Client: The target is the Rep endonuclease domain of the replication-associated protein from Human associated cyclovirus 1.

Target sequence: NSTVRRFCFTWNNYTELNYALCQEFIKKYCKYGIVGKELAPTTNTPHLQGFCNLQKPMRFSTIKKRLDNGIHIEKSMGSDTQNQTYCSKSGEFFEAGDP

Starting minibinder: QNPPETEKSKAYDAKADEVLEENPHIKEIYEFREENPEGEEKVSDLVALRKVLLKNGLYDMAKDILESIIKLLQ

The two are predicted to dock like this:
């Protein structure tokens, strides 16, 4: 399937500009979204862990164009609350909207 | 899951872009909707968009448009 309404994403080796871009994306396009700063447990690679519940579905290509071609995106099977818990686990995160 | 970078996903995106370029009025409807998630939409525009998508095998996008039509008619 080439469109998605609810998705998770991972953005490795992010910059602060990338984090700000995720925040703007969430504010404009999502009913609910969250993005957290994390470190990979084995490698200590910094990454963003995010979840978006979009107001209207998007093509995966559109999501990558608006964020980055290098992000990993998956259709989400979990609830907004489950994803809220998962993406906030580091304590440093941004969220907006109503789960 | 359907990974976004499969050959099928790329082919779908290429077809979608081709169809929209070939149908400028439909492209305008689709792009307005994409850029304005809270924007007001007309059922007649969405029906026209969905017909073009179905004709061209773009079923995922057509299903998304049908969802919007149903919400507007409730």
């Amino acid at each position: 399937n080439s469109t998605v309404r609810r998705f998770c994403f991972t953005w490795n080796n992010y910059t602060e500009l990338n984090y700000a871009l995720c925040q703007e994306f969430i504010k404009k396009y999502c009913k609910y979204g969250i993005v957290g700063k994390e470190l990979a447990p084995t490698t200590n690679t910094p990454h963003l862990q995010g979840f978006c519940n979009l107001q209207k579905p998007m093509r995966f290509s559109t999501i990558k164009k608006r964020l980055d071609n290098g992000i990993h995106i998956e259709k989400s099977m979990g609830s907004d609350t489950q994803n809220q818990t998962y993406c906030s686990k580091s304590g440093e995160f941004f969220e907006a909207g109503d789960p | 899951q359907n990974p976004p970078e499969t050959e099928k996903s790329k082919a779908y995106d290429a077809k979608a872009d081709e169809v929209l370029e070939e149908n400028p009025h439909i492209k305008e409807i689709y792009e307005f909707r994409e850029e304005n998630p809270e924007g007001e939409e007309k059922v007649s525009d969405l029906v026209a968009l969905r017909k073009v998508l179905l004709k061209n095998g773009l079923y995922d996008m057509a299903k998304d448009i049908l969802e919007s039509i149903i919400k507007l008619l409730q």

Consultant: All structures and outcomes here are computed predictions, with no binding measurements behind them.

Client: What does editing the binder's Asp13 to Glu do?

Consultant: The mutant ranks worse. Asp13, in helix 1, forms a salt bridge with target Arg59 and a hydrogen bond with target Ser61. With Glu, the binder cannot be placed confidently. The charge is unchanged, so length probably matters.

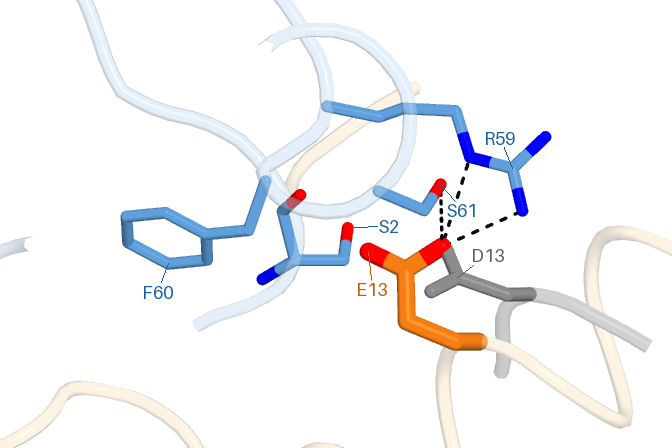
Asp13 to Glu, with the old side chain gray, the new one orange, and target Ser2, Arg59, Phe60 and Ser61 blue. Each close-up shows one of several predicted models, with close polar atoms joined by dashes; some don't hold up in repeat predictions, and the text doesn't count them.

Client: And Asp13 to Glu together with Pro37 to Phe?

Consultant: Computed binding goes down. Loop residue Pro37 originally rests against target Tyr29 and Gln55, but this mutant has no reliable placement. Glu13 alone has that effect, so Phe37 cannot be judged.

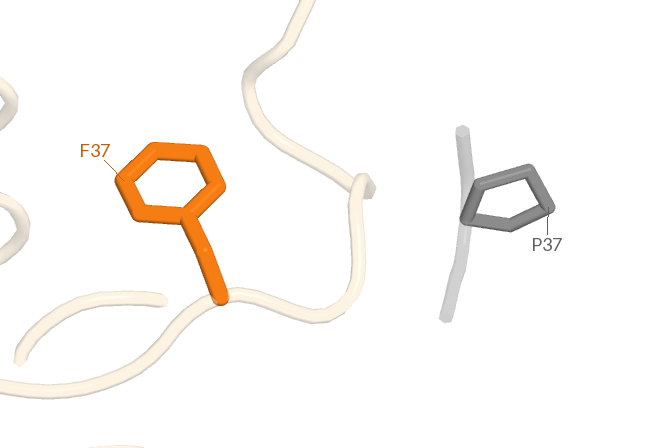
Pro37 to Phe, with the old binder overlaid on the new pose and no target residue near enough to draw.

Client: What about Ala16 to Gly?

Consultant: It is predicted to destabilize the complex. Ala16 only grazes target Arg59, yet the docking becomes uncertain. Glycine's flexibility may loosen helix 1.

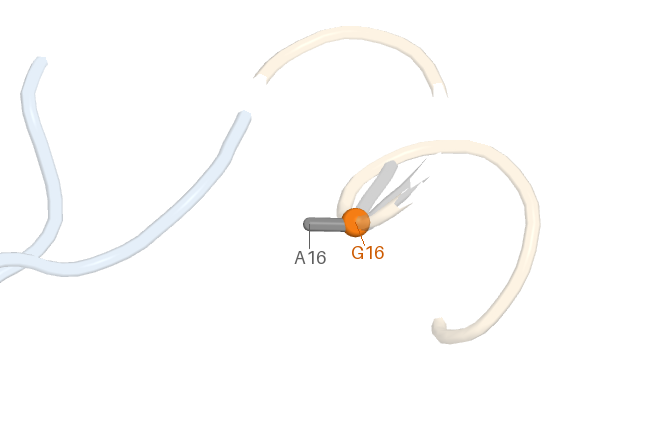
Ala16 to Gly, with the old binder overlaid on the new pose and no target residue in drawing range.

Client: Pro3 to Tyr with Arg33 to Trp?

Consultant: This is a better predicted binder and becomes the baseline. Unlike Pro3, Tyr3 engages the target, pairing backbones with its Lys75 and leaning on its Met77. Neighboring binder Asn2 gains hydrogen bonds to target Glu74 and Met77. In helix 2, Trp33 still lies against target Lys56, adds a backbone hydrogen bond, and removes a likely repulsion between positive charges. Either edit could be responsible.

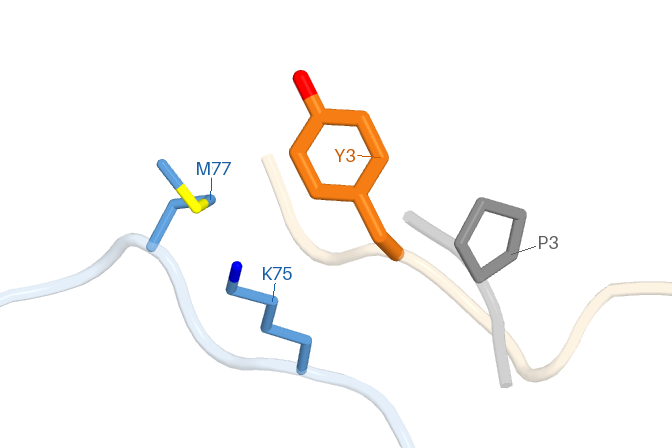
Pro3 to Tyr beside target Lys75 and Met77, with the old binder overlaid on the new pose.

Client: How does Glu5 to Tyr fare on that baseline?

Consultant: The modelled interaction gets weaker. Both side chains reach target Phe60 from the N-terminal loop, but neutral tyrosine gives up the salt bridge to target Lys64, a plausible cause.

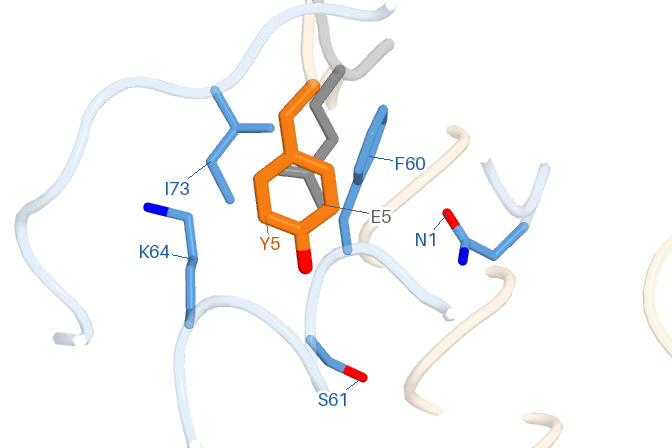
Glu5 to Tyr near target Phe60, Lys64 and Ile73.

Client: Asp60 to Gly?

Consultant: It ranks about the same, so the baseline stays. Asp60, in helix 4, hydrogen-bonds to the backbone of target Asn1 and Ser2, whereas glycine merely brushes that Asn1. Those bonds appear dispensable.

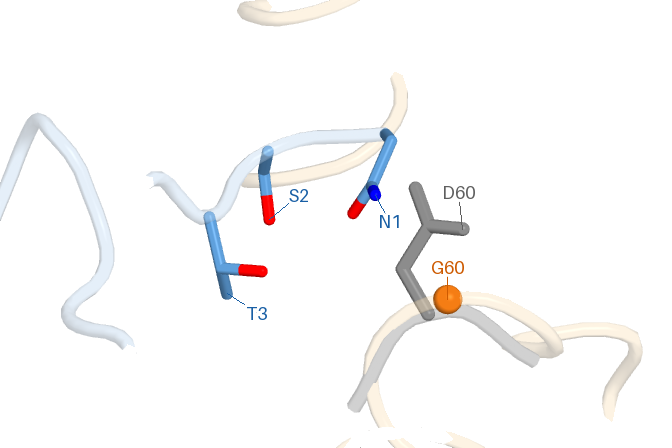
Asp60 to Gly near target Asn1, Ser2 and Thr3.

Client: What about Tyr12 to Val?

Consultant: Computed binding goes up, and Val12 joins the baseline. Either residue touches target Ser2 from helix 1. Elsewhere, binder Tyr30 replaces Asp13 in nestling against target Arg59, but the contacts offer no clear explanation.

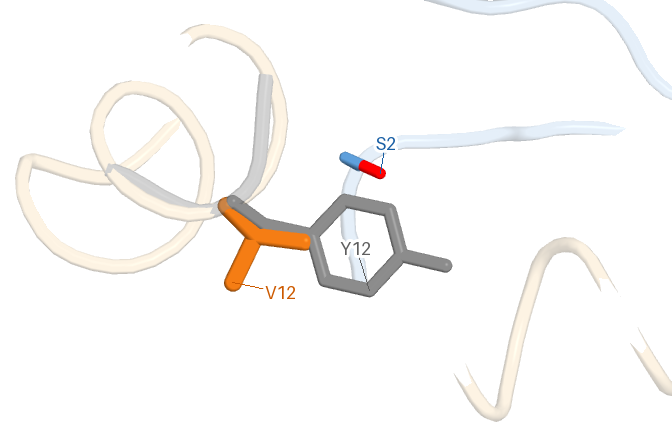
Tyr12 to Val beside target Ser2.

Client: And Glu34 to Asn?

Consultant: Predicted binding is essentially unchanged, and Glu34 stays. From helix 2, it hydrogen-bonds to target Thr62 and Arg66, while Asn bonds to the target's Pro57 backbone and Arg66. One polar arrangement seems to substitute for another.

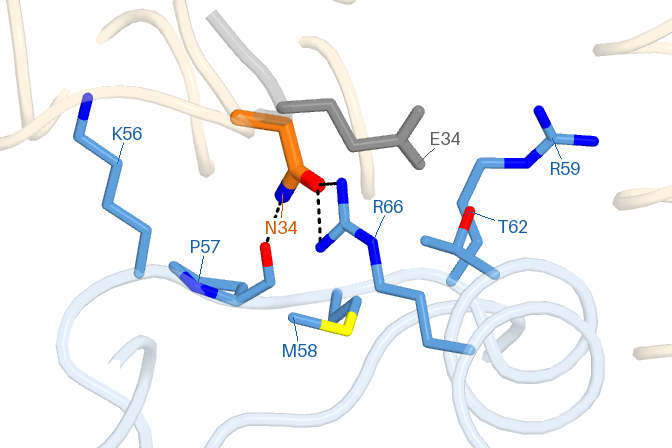
Glu34 to Asn near target Pro57, Thr62 and Arg66.

Client: What happens with Tyr3 to Pro and Trp33 to Arg?

Consultant: The mutant ranks far worse. Tyr3 and Trp33 contact the target's Lys75, Met77 and Lys56, and with the original residues back, no trustworthy pose emerges. This supports the pair without separating their contributions.

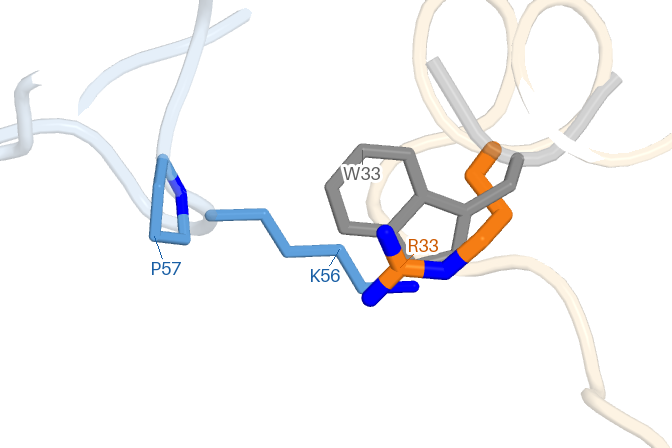
Trp33 to Arg beside target Lys56 and Pro57.

Client: Asn2 to Ser?

Consultant: That gives a poorer predicted binder. Serine keeps this loop position's hydrogen bond to target Glu74 but loses the one to the target's Met77 backbone. It may be too short to span both.

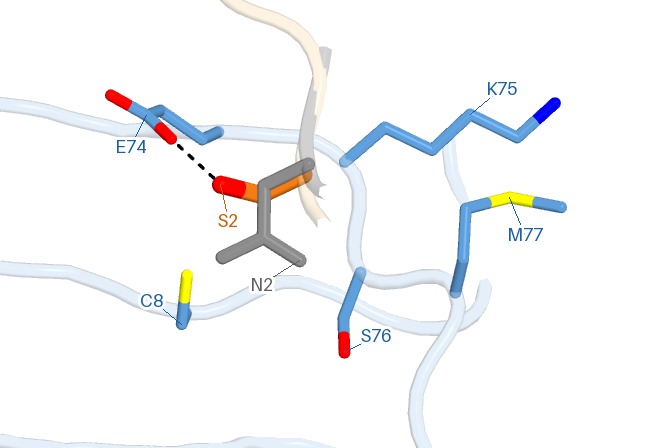
Asn2 to Ser near target Glu74, Lys75 and Met77.

Client: How about Glu35 to Trp with Asp64 to Trp?

Consultant: Computed binding drops sharply. Glu35, in helix 2, forms salt bridges with target Lys28 and Arg66. Asp64, in helix 4, hydrogen-bonds to target Thr3 and touches target Pro57. The mutant cannot be docked with confidence. Bulky, neutral rings probably suit at least one of these polar sites badly.

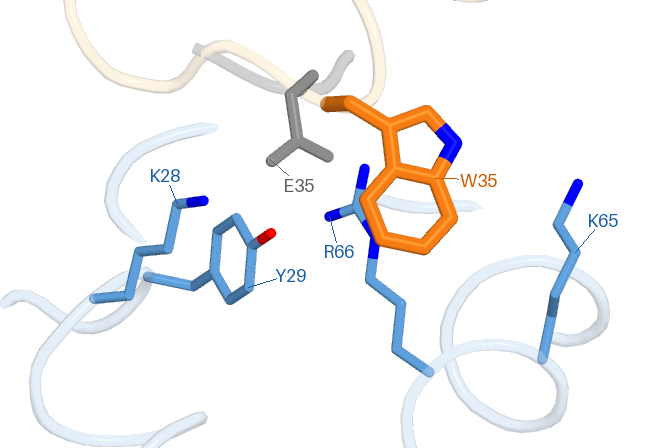
Glu35 to Trp near target Lys28, Tyr29 and Arg66.

Client: Glu5 to Tyr with Glu38 to Asp?

Consultant: Together they rank worse. Loop position 38 makes no lasting contact either way. Tyr5 gains a backbone hydrogen bond with target Ile73 but again sacrifices the salt bridge to target Lys64, consistent with its result alone.

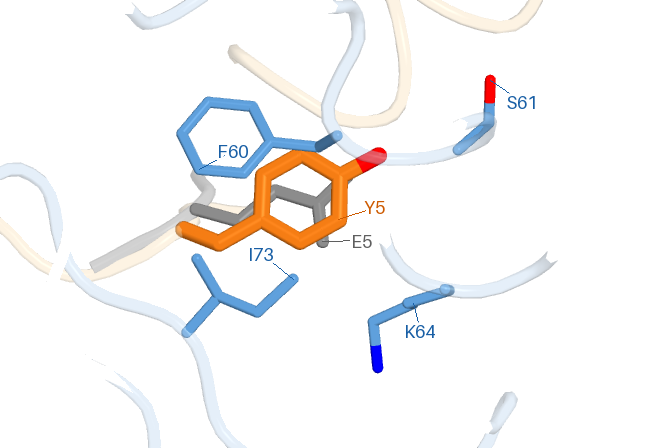
Glu5 to Tyr near target Phe60, Ser61, Lys64 and Ile73.

Client: And Gln1 to Trp with Asn36 to Lys?

Consultant: These loop edits are predicted to destabilize the complex. Trp1 lies against target Met77 and pairs backbones with it, where Gln1 hardly reaches, but binder Asn2 loses its own bond there. Position 36 keeps its backbone bond to target Lys56, although lysine brings a like charge. Neither edit can be singled out.

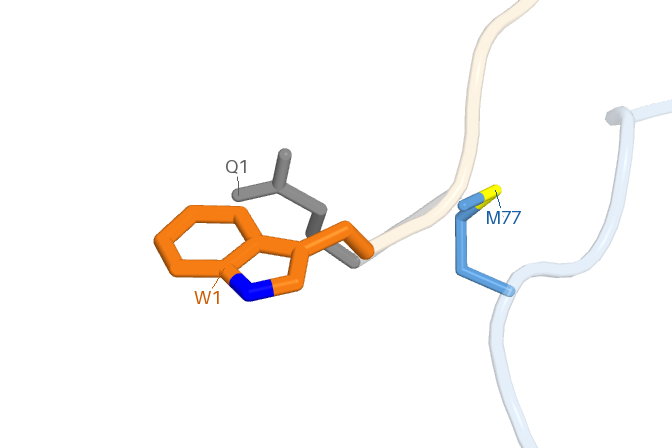
Gln1 to Trp beside target Met77.

Client: What about Ser9 to Asp with Val12 to Tyr?

Consultant: The modelled interaction gets stronger, and both enter the baseline. In helix 1, Ser9 touches target Asn1, whereas Asp9 hydrogen-bonds to target Ser2 and sits against target Phe60. Position 12 keeps touching target Ser2. Only Asp9 distinguishes this mutant from the earlier, lower-ranked baseline with Tyr3, Tyr12 and Trp33, so it probably supplies the gain.

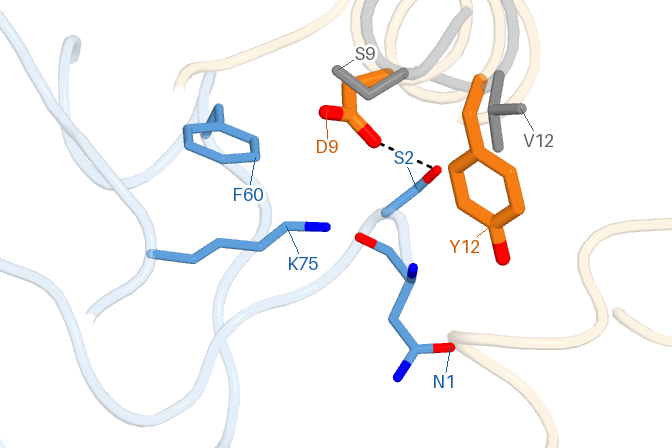
Ser9 to Asp and Val12 to Tyr near target Asn1, Ser2, Phe60 and Lys75.

Client: Asp17 to Gln?

Consultant: Computed binding goes down. The salt bridge from helix 1 to target Arg59 becomes a hydrogen bond from a neutral amide, suggesting that charge matters here. Binder Asp9 also loses its hold on target Ser2.

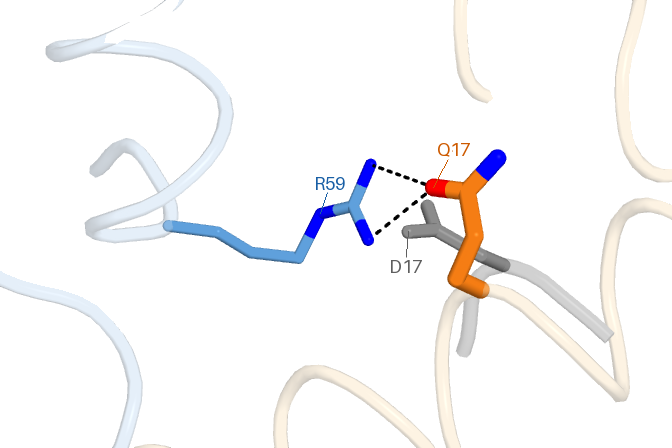
Asp17 to Gln beside target Arg59.

Client: How do Glu18 to Lys and Glu28 to Lys fare together?

Consultant: The ranking hardly moves, and neither is kept. These positions, in helices 1 and 2, have no persistent target contact before or after, which may be why they tolerate charge reversal.

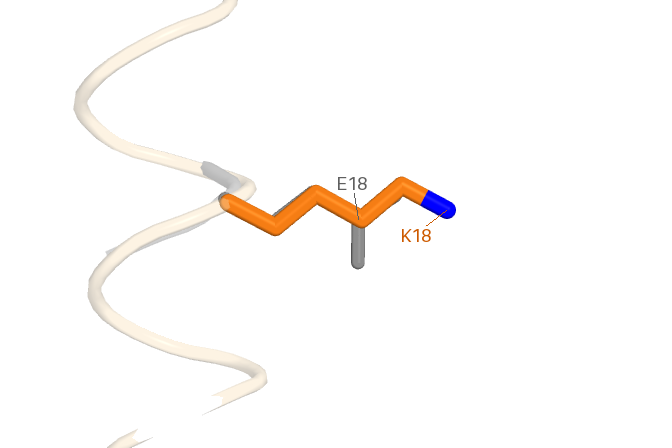
Glu18 to Lys, with no target residue close enough to draw.

Client: Asn36 to Ser?

Consultant: The modelled interaction stays about level, so Asn36 remains. Serine keeps the backbone bond to target Lys56 and adds a side-chain hydrogen bond, while binder Glu38 loses contact with that lysine. Gains and losses may cancel.

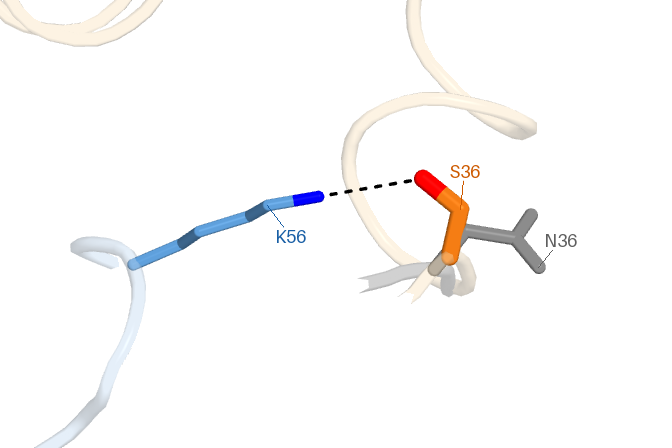
Asn36 to Ser beside target Lys56.

Client: And Lys8 to Tyr with Ala16 to Leu?

Consultant: This helix 1 mutant is a poorer predicted binder. Position 8 only skims the target either way, and Leu16, like alanine, meets target Arg59. However, binder Asn2 and Asp9 lose their hydrogen bonds to target Glu74 and Ser2, respectively. Added bulk at either position may shift the binder.

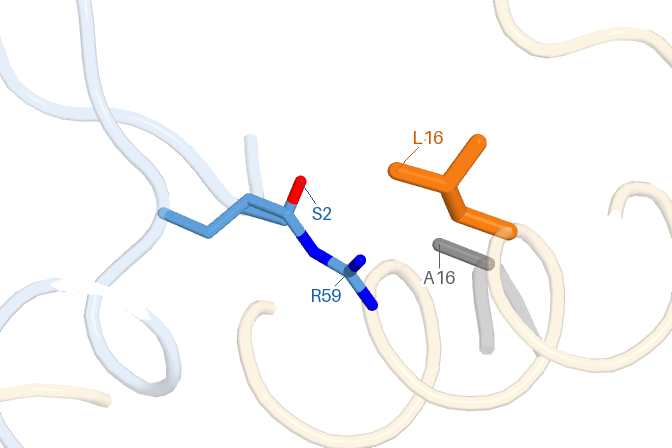
Ala16 to Leu near target Ser2 and Arg59.

Client: Which design ranks best overall?

Consultant: The one carrying Pro3 to Tyr, Ser9 to Asp and Arg33 to Trp. It ranks far better than the start, with moderate confidence in its predicted interface.

Its sequence: QNYPETEKDKAYDAKADEVLEENPHIKEIYEFWEENPEGEEKVSDLVALRKVLLKNGLYDMAKDILESIIKLLQ

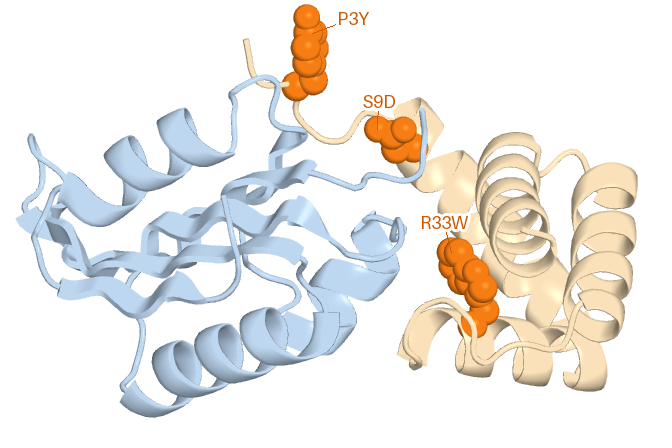
The final complex, with the target pale blue, the binder pale orange, and side chains that differ from the start as orange spheres.

Client: What does this target want from a binder?

Consultant: The predictions favor acidic side chains facing the target's basic ones: binder Glu5 at target Lys64, and binder Asp13 and Asp17 at target Arg59, with a small alanine at binder position 16. Binder Glu35, facing target Lys28 and Arg66, and binder Asp64, facing target Thr3, are supported only as a pair.

They also favor the binder's aromatic pair, Tyr3 along target Lys75 and Met77 and Trp33 against target Lys56. Short hydrogen-bonding side chains complete the interface: binder Asn2 at target Glu74 and Met77, and binder Asp9 at target Ser2. Binder positions 18, 28, 34 and 60 tolerate the edits tried, as does 36 with serine.

In the binder, the predictions argue against lengthening Asp13, shortening Asn2, putting glycine at 16, neutralizing Glu5 or Asp17, restoring Pro3 with Arg33, or placing tryptophan at both 35 and 64.